# A helical minibinder against a DUF47 domain-containing protein

A tryptophan offers its broad indole ring to the binder from one helix of the target, a DUF47 domain-containing protein from unclassified Armatimonadota. With a few aliphatic neighbours it forms a hydrophobic patch on an otherwise polar, heavily charged face.

Target sequence: MGLRLIPREEKFFDLFVQQAENVLEGARQLKDLLENYTDLEQKRMLIEKTESNGDEIAHRIIEKLNTTFSTPMDREDIHALTSALDDILDLINGTAQRLHLYRVNNITPEAVKLANIILRATEETLALTQNLENMKQPKNMKARWIEVNRLENEGDAVSRAAIAGLFENETNPIEVIKWKELYEHLETATDKCEDAANIVEAVVLKNA

Starting binder sequence: MSEEEAQEILAAIEQLVKARKRAGDAKKAVRRSGLSPEIKDELEEELDEIQAALLATIVKLRDLLIN

Here is the predicted structure of the unmutated complex.
């Protein structure tokens, strides 16, 4: 009973908010890397550190879940949201790693556009996640949730058009392989933002 | 609205969100396939329409819970 008076929800929800903030930082770092394509190794390592910090936060959430008898939301939802947020960072870091691995010399306008979409989607995801602290009085949930879904649709459309353009205009098949994978990785990051948004929306609706 | 009715609507929303996700997965599978570009474009457009309809239905159900 005394432990119920400790703000347990704030501890889980604080960790989710910290992770969403970390995801947003990763998205900012990715945008900078793609818009200002210099110092690739230094910028790649910043993203890797952000992803490593995200792994630590995810571990703390799972450890807390395994040691907490009564949780403030469904255990399945805690696990799913942890995974979705971690996946966004994994994809951001994976994009940066592939730029190095594939020895990419020039960034396309489409990649920069996808990075901006990811940044906006992670901003909305953070705002949505912040509603977990007070699920009885959520702020702008519907509008933000719809915006994340719209951003994912935009990311899918941009990546689809970019890949079609590769197959139409690019004569070097190695460049087609590199950029198809990069575009798919970037688009998948927006898909994972939508996954996180859907989980948060469902949790708030269950507790409203 | 009764508590039981609200739970039924929540369950429906969960199923529709899963269906929208599965349609997205199917769209990606079509994109990776060996089908002709014309067939890929047609199938992806049809799946886009399915995803849009699912989203619209989810929004309507959400509005019933909130309002």
């Amino acid at each position: 009973m005394g432990l119920r008076l400790i703000p347990r929800e704030e501890k889980f929800f604080d960790l989710f908010v910290q992770q969403a903030e970390n995801v947003l930082e990763g998205a900012r770092q990715l945008k900078d890397l793609l818009e200002n394509y210099t110092d690739l190794e230094q910028k790649r390592m910043l993203i890797e550190k952000t992803e490593s910090n995200g792994d630590e936060i995810a571990h703390r959430i799972i450890e807390k879940l395994n040691t907490t008898f009564s949780t403030p939301m469904d255990r399945e939802d805690i696990h799913a949201l942890t995974s979705a947020l971690d996946d966004i960072l994994d994809l951001i870091n994976g994009t940066a790693q592939r730029l190095h691995l594939y020895r990419v010399n020039n960034i396309t306008p489409e990649a920069v556009k996808l990075a901006n979409i990811i940044l906006r989607a992670t901003e909305e995801t953070l705002a949505l996640t912040q509603n977990l602290e007070n699920m009885k009085q959520p702020k702008n949930m519907k509008a933000r949730w719809i915006e994340v879904n719209r951003l994912e649709n935009e990311g899918d459309a941009v990546s689809r058009a970019a890949i079609a353009g590769l197959f139409e205009n690019e004569t070097n098949p190695i460049e087609v392989i590199k950029w198809k994978e990069l575009y798919e990785h970037l688009e998948t990051a927006t898909d994972k933002c939508e996954d996180a948004a859907n989980i948060v929306e469902a949790v708030v609706l269950k507790n409203a | 609205m009764s508590e039981e009715e609200a739970q039924e609507i929540l369950a429906a929303i969960e199923q529709l969100v899963k269906a929208r996700k599965r349609a997205g997965d199917a769209k990606k599978a079509v994109r990776r396939s060996g089908l002709s570009p014309e067939i890929k474009d047609e199938l992806e457009e049809e799946l886009d329409e399915i995803q849009a309809a699912l989203l619209a239905t989810i929004v309507k159900l959400r509005d019933l819970l909130i309002n």

Every structure and outcome here is computed, and none rests on a binding measurement.

The binder's first helix presents lysines and arginines to a run of target carboxylates. Its second helix stretches from target Arg160 to the patch around target Trp145. Each variant is made from, and compared with, the reference, meaning the best design so far.

## The salt bridges along both helices

Arg20Tyr, in the binder's first helix, gives a much poorer predicted binder. The arginine hydrogen-bonds to target Asn149 and forms a salt bridge with target Glu194. The variant cannot be placed reliably on the target, but a rigid, neutral ring is plausibly a bad substitute for that flexible cation.

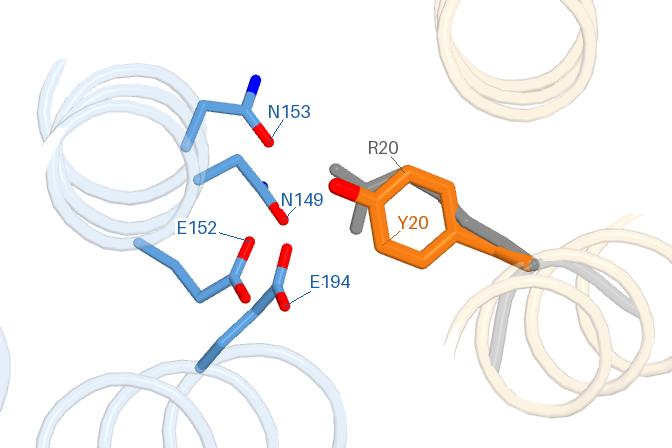
Arg20Tyr laid onto the reference pose near target Asn149 and Glu194, with the old side chain gray, the new one orange and target residues blue. Only one of the repeated predictions is pictured each time, with dashes for its possible hydrogen bonds; only those that persist from model to model count as bonds in the text.

On the second helix, Arg62Val is predicted to be strongly deleterious. Arg62 lies against target Lys142, Trp145 and Leu205 while pairing with Glu201. No dependable pose emerges for valine, which presumably lacks both the reach and the charge for this job.

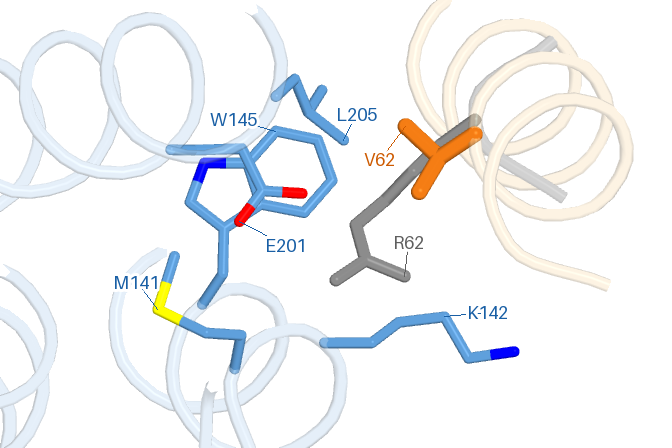
Arg62Val among target Lys142, Trp145, Glu201 and Leu205.

Next door, the Asp63Val variant is predicted to bind far more weakly. Asp63 forms a salt bridge with target Lys142, which valine cannot do. Losing that pair is the likely cost, though the variant's own contacts are uncertain.

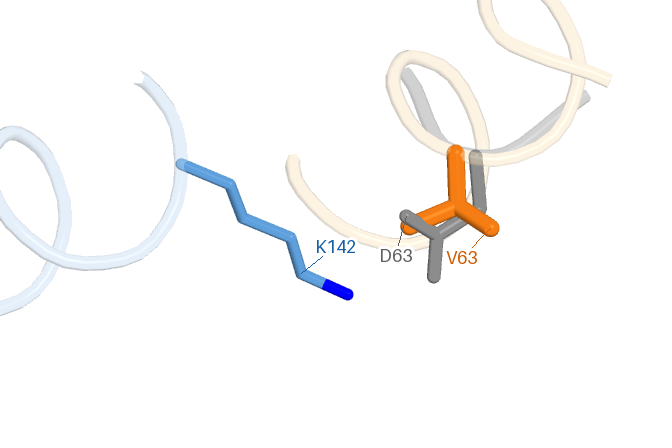
Asp63Val superimposed on the reference pose beside target Lys142.

Lys28Asn makes a poorer predicted binder. The lysine bridges target Glu187 and Asp191. The modelled complex is unreliable, but a short, neutral amide would be expected to serve this acidic spot less well.

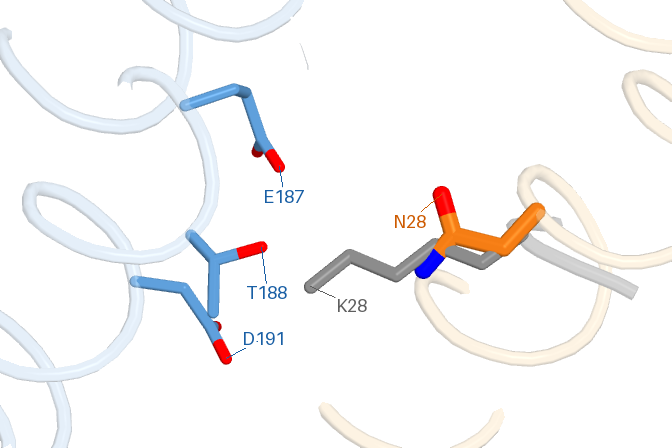
Lys28Asn with target Glu187, Thr188 and Asp191.

Together, Arg20Phe, Lys27Arg and Leu65Ser are predicted to be highly deleterious. In the reference, Arg20 engages target Asn149 and Glu194, Lys27 pairs with target Asp156, and Leu65 grazes target Leu205. The ring at position 20 recalls the tyrosine variant, but with simultaneous changes and no trustworthy pose, blame cannot be apportioned.

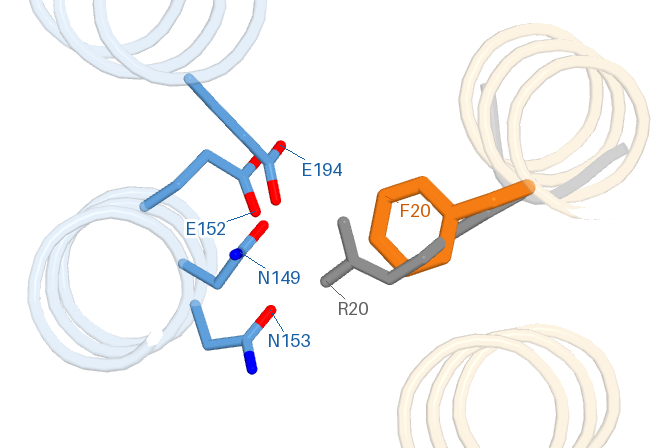
Arg20Phe overlaid on the reference pose near target Asn149 and Glu194.

The Arg62Lys variant is predicted to bind more weakly. Its placement is uncertain, but the penalty is smaller than valine's. Lysine retains the charge suited to target Glu201 and much of the length, so what it lacks may be the flat guanidinium group and its fit near target Trp145.

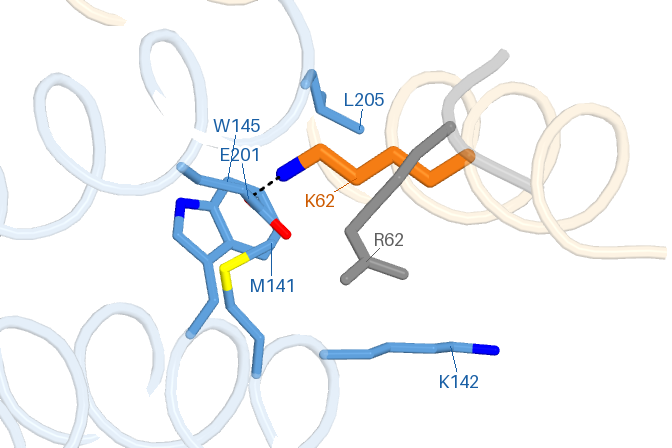
Arg62Lys with target Trp145, Glu201 and their neighbours.

Arg62Ala yields a far poorer predicted binder. A methyl group can hardly replace arginine's packing or its bridge to target Glu201, and no convincing complex results. Alanine and valine both fare worse than lysine, suggesting that length and positive charge partly sustain this position.

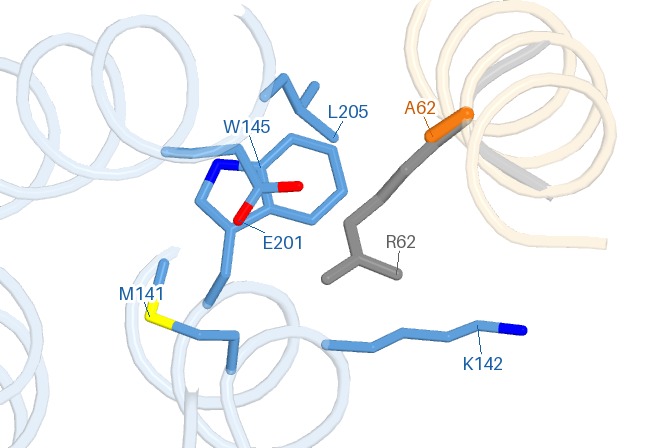
Arg62Ala laid onto the reference pose by target Trp145, Glu201 and Leu205.

Back on the first helix, Arg20Ala is predicted to be strongly deleterious. It removes the group that meets target Asn149 and Glu194, and the pose is left undefined. Since a small side chain suffers as a bulky one does, lost polar contacts seem a better explanation than crowding.

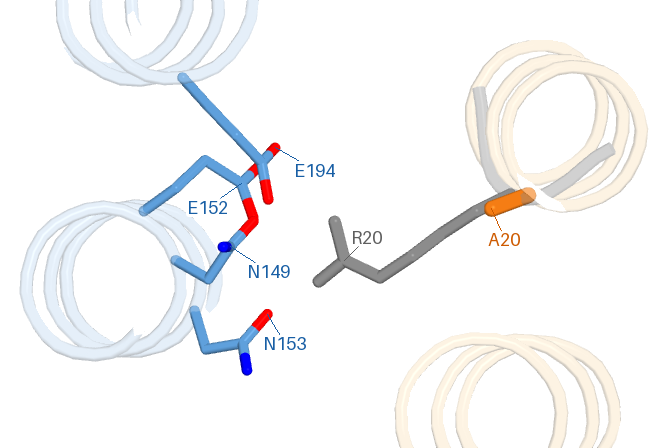
Arg20Ala superimposed on the reference pose near target Asn149 and Glu194.

A variant combining Leu10Gln, Lys27Arg and Arg31Phe is a poorer predicted binder. Binder Leu10 rests on target Leu205, while binder Lys27 and Arg31 pair with target Asp156, close to the like-charged Arg160. Making a hydrophobic contact polar could hurt, as could removing a salt bridge, but the new contacts are unresolved and no mutation is isolated.

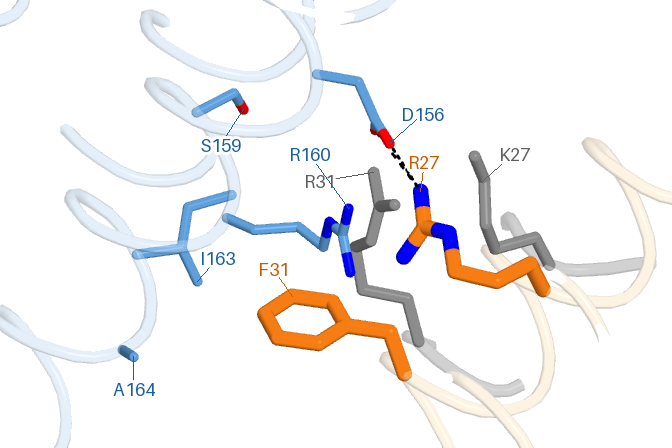
Lys27Arg and Arg31Phe opposite target Asp156, Arg160 and Ile163.

## Around target Asn149 and Trp145

Arg20Lys gives a better predicted binder and replaces the starting design as the reference. Lysine keeps the hydrogen bond to target Asn149 and the bridge to Glu194, consistent with a need for a long cation here. Elsewhere, binder Arg31 settles against target Arg160, and binder Lys21 loses its bridge to target Asp191. These contacts do not clearly explain why lysine outdoes arginine.

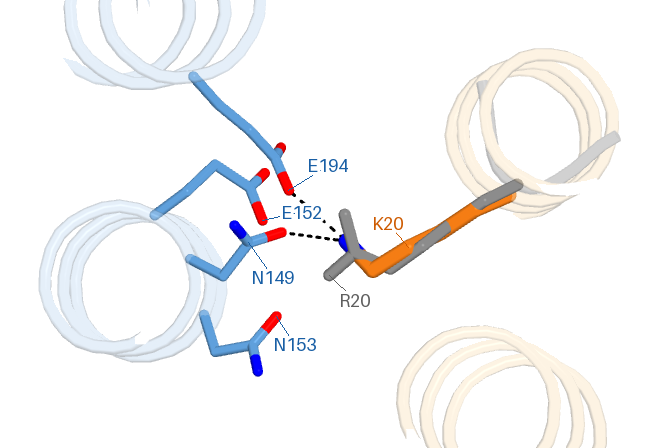
Arg20Lys with target Asn149, Glu152, Asn153 and Glu194.

With Leu55Phe, on the second helix, the design is predicted to bind far more tightly, and the reference now carries both Lys20 and Phe55. Leucine touches target Trp145 and Asn149, and phenylalanine keeps those contacts while extending to Ile146. Its larger, flat ring probably covers the hydrophobic patch more fully. Binder Lys21 also regains its bridge to target Asp191, and binder Lys27 no longer sits close to the positive charge of target Arg160.

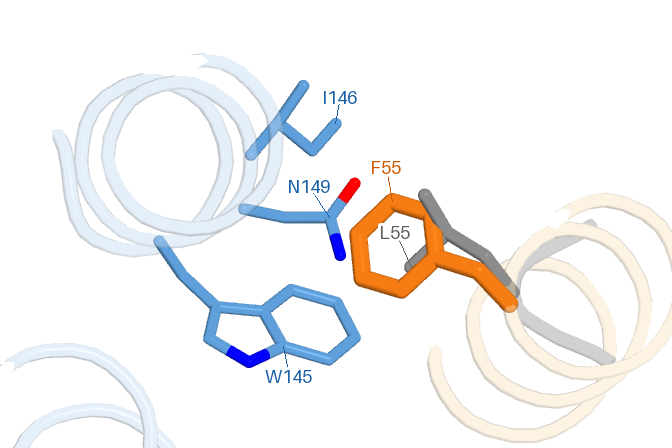
Leu55Phe against target Trp145, Ile146 and Asn149.

The combination of Lys21Met, Glu44Lys and Ile58Val is predicted to be severely deleterious. Lys21 pairs with target Asp191 and Asp195, Glu44 pairs with target Arg160, and Ile58 leans on target Trp145. The variant, which has no reliable pose, thus removes one charge, reverses another and trims a hydrophobic side chain. Any of these could contribute.

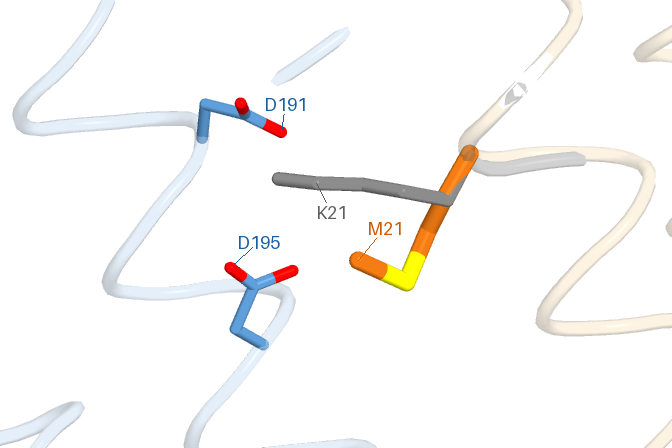
Lys21Met overlaid on the reference pose beside target Asp191 and Asp195.

Phe55Asn produces a much poorer predicted binder. A small polar amide replaces the ring covering target Trp145, Ile146 and Asn149, and the binder's position becomes uncertain. The preference for phenylalanine over both leucine and asparagine suggests that this site rewards a broad nonpolar surface.

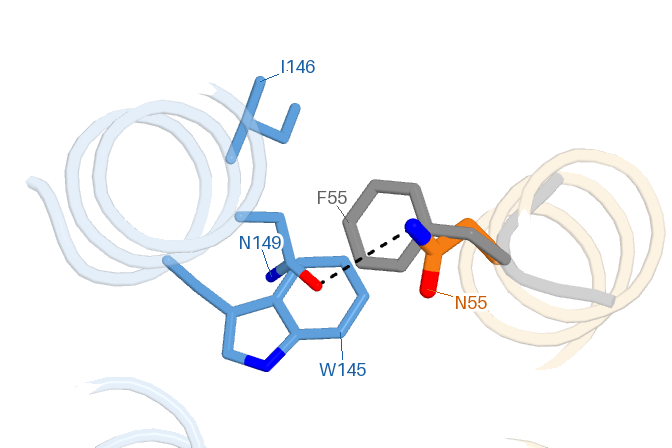
Phe55Asn with target Trp145, Ile146 and Asn149.

## The flanks, from target Leu205 to Arg160

Carrying Leu10Ala, Arg32His and Asp63Tyr, the next variant is predicted to bind much more weakly. Ala10 gives up leucine's contact with target Leu205 and Lys206, and binder Ile66 also loses its packing against Leu205. Tyr63 only brushes target Lys142, where aspartate makes a salt bridge. His32 packs and hydrogen-bonds with target Lys180 and Glu184, replacing an arginine that pairs with the glutamate but sits near the like-charged lysine. The losses apparently outweigh anything histidine adds, though its own effect is unknown.

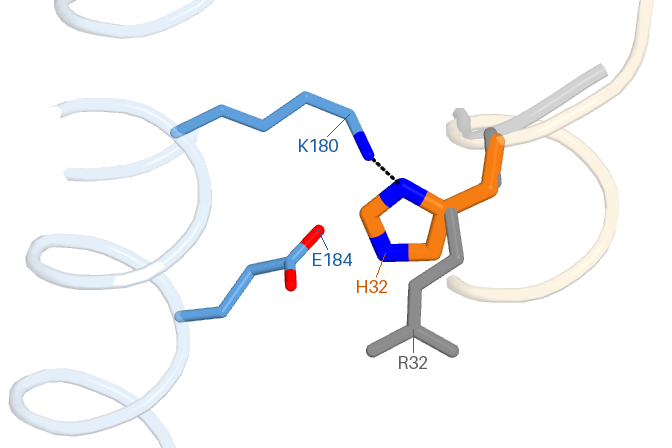
Arg32His beside target Lys180 and Glu184.

Lys20Arg, Val59Gln and Arg62Glu together make a far poorer predicted binder. The first restores the less favored cation by target Glu194, and the second puts a polar group where valine meets target Trp145. The third places an acid where arginine pairs with target Glu201. Repulsion there would fit the sensitivity of position 62, but the pose is doubtful and the effects cannot be separated.

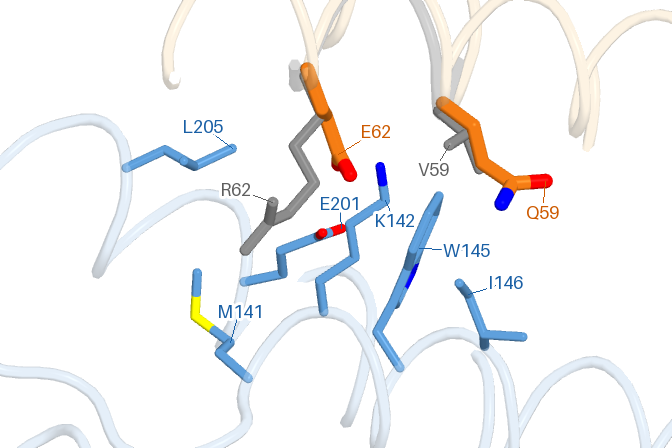
Arg62Glu and Val59Gln near target Trp145, Ile146 and Glu201.

Asp48Pro is predicted to be strongly deleterious. Asp48 forms a salt bridge with target Arg160, despite lying near target Asp156, whereas proline makes no persistent contact. Proline also lacks a backbone amide hydrogen, so it may distort the second helix as well as forfeiting the charge pair.

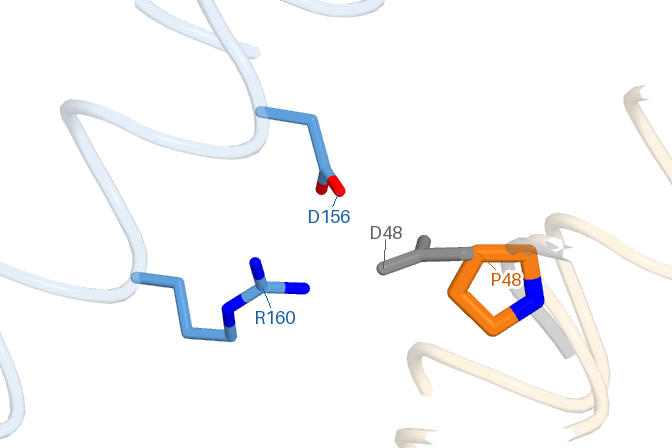
Asp48Pro opposite target Asp156 and Arg160.

Combining Ala6Arg, Glu45Asp and Ile66Val gives a better predicted binder, and all three are carried forward. Ala6 has no lasting contact, while the long arginine reaches the backbone of target Leu205 and donates a hydrogen bond. Asp45 forms a salt bridge with target Arg160, which Glu45 merely skims, perhaps because the shorter side chain positions its carboxylate better. Val66 retains little of isoleucine's packing against target Leu205. The new polar contacts may outweigh that loss, but no single mutation can take the credit.

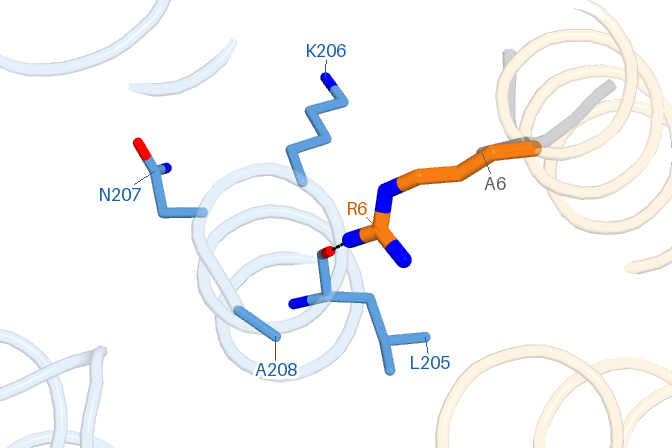
Ala6Arg near target Leu205, Lys206, Asn207 and Ala208.

## The whole interface

This last variant is the best of the series and is predicted to bind far more tightly than the start, from which it differs by Ala6Arg, Arg20Lys, Glu45Asp, Leu55Phe and Ile66Val.

Final binder sequence: MSEEERQEILAAIEQLVKAKKRAGDAKKAVRRSGLSPEIKDELEDELDEIQAALFATIVKLRDLLVN

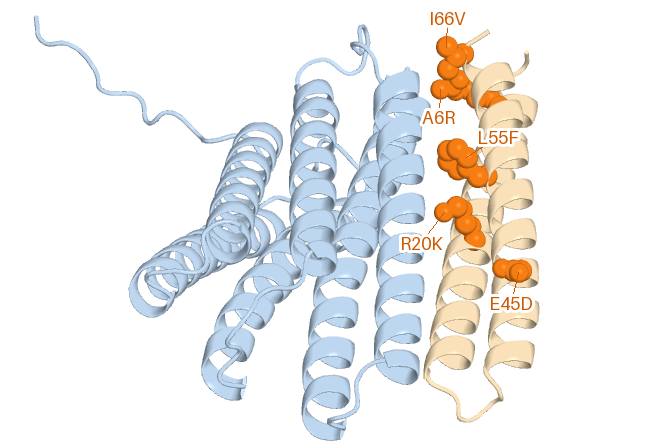
The final complex, with the target pale blue, the binder pale orange and the side chains that differ from the start as orange spheres.

The predictions favor a binder that covers target Trp145 with nonpolar side chains and matches the surrounding charges. Phenylalanine is the best residue tried at binder position 55, accompanied by Ile58 and Val59. Beside them, position 62 does best with arginine, which combines packing with a bridge to target Glu201, and position 63 with an acid facing target Lys142.

Along the first helix, the target's acids call for long cations: lysine in preference to arginine at position 20 for target Glu194, and lysine at 28 for target Glu187 and Asp191. Binder Lys21, Lys27, Arg31 and Arg32 extend that pattern, and Arg6 and Leu10 meet target Leu205, although none of these is tested alone. Target Arg160 is answered by acids at binder positions 41, 44, 45 and 48.

The predictions disfavor neutral replacements at binder positions 20, 28, 62 and 63, a small polar residue at 55, and proline at 48 within the second helix.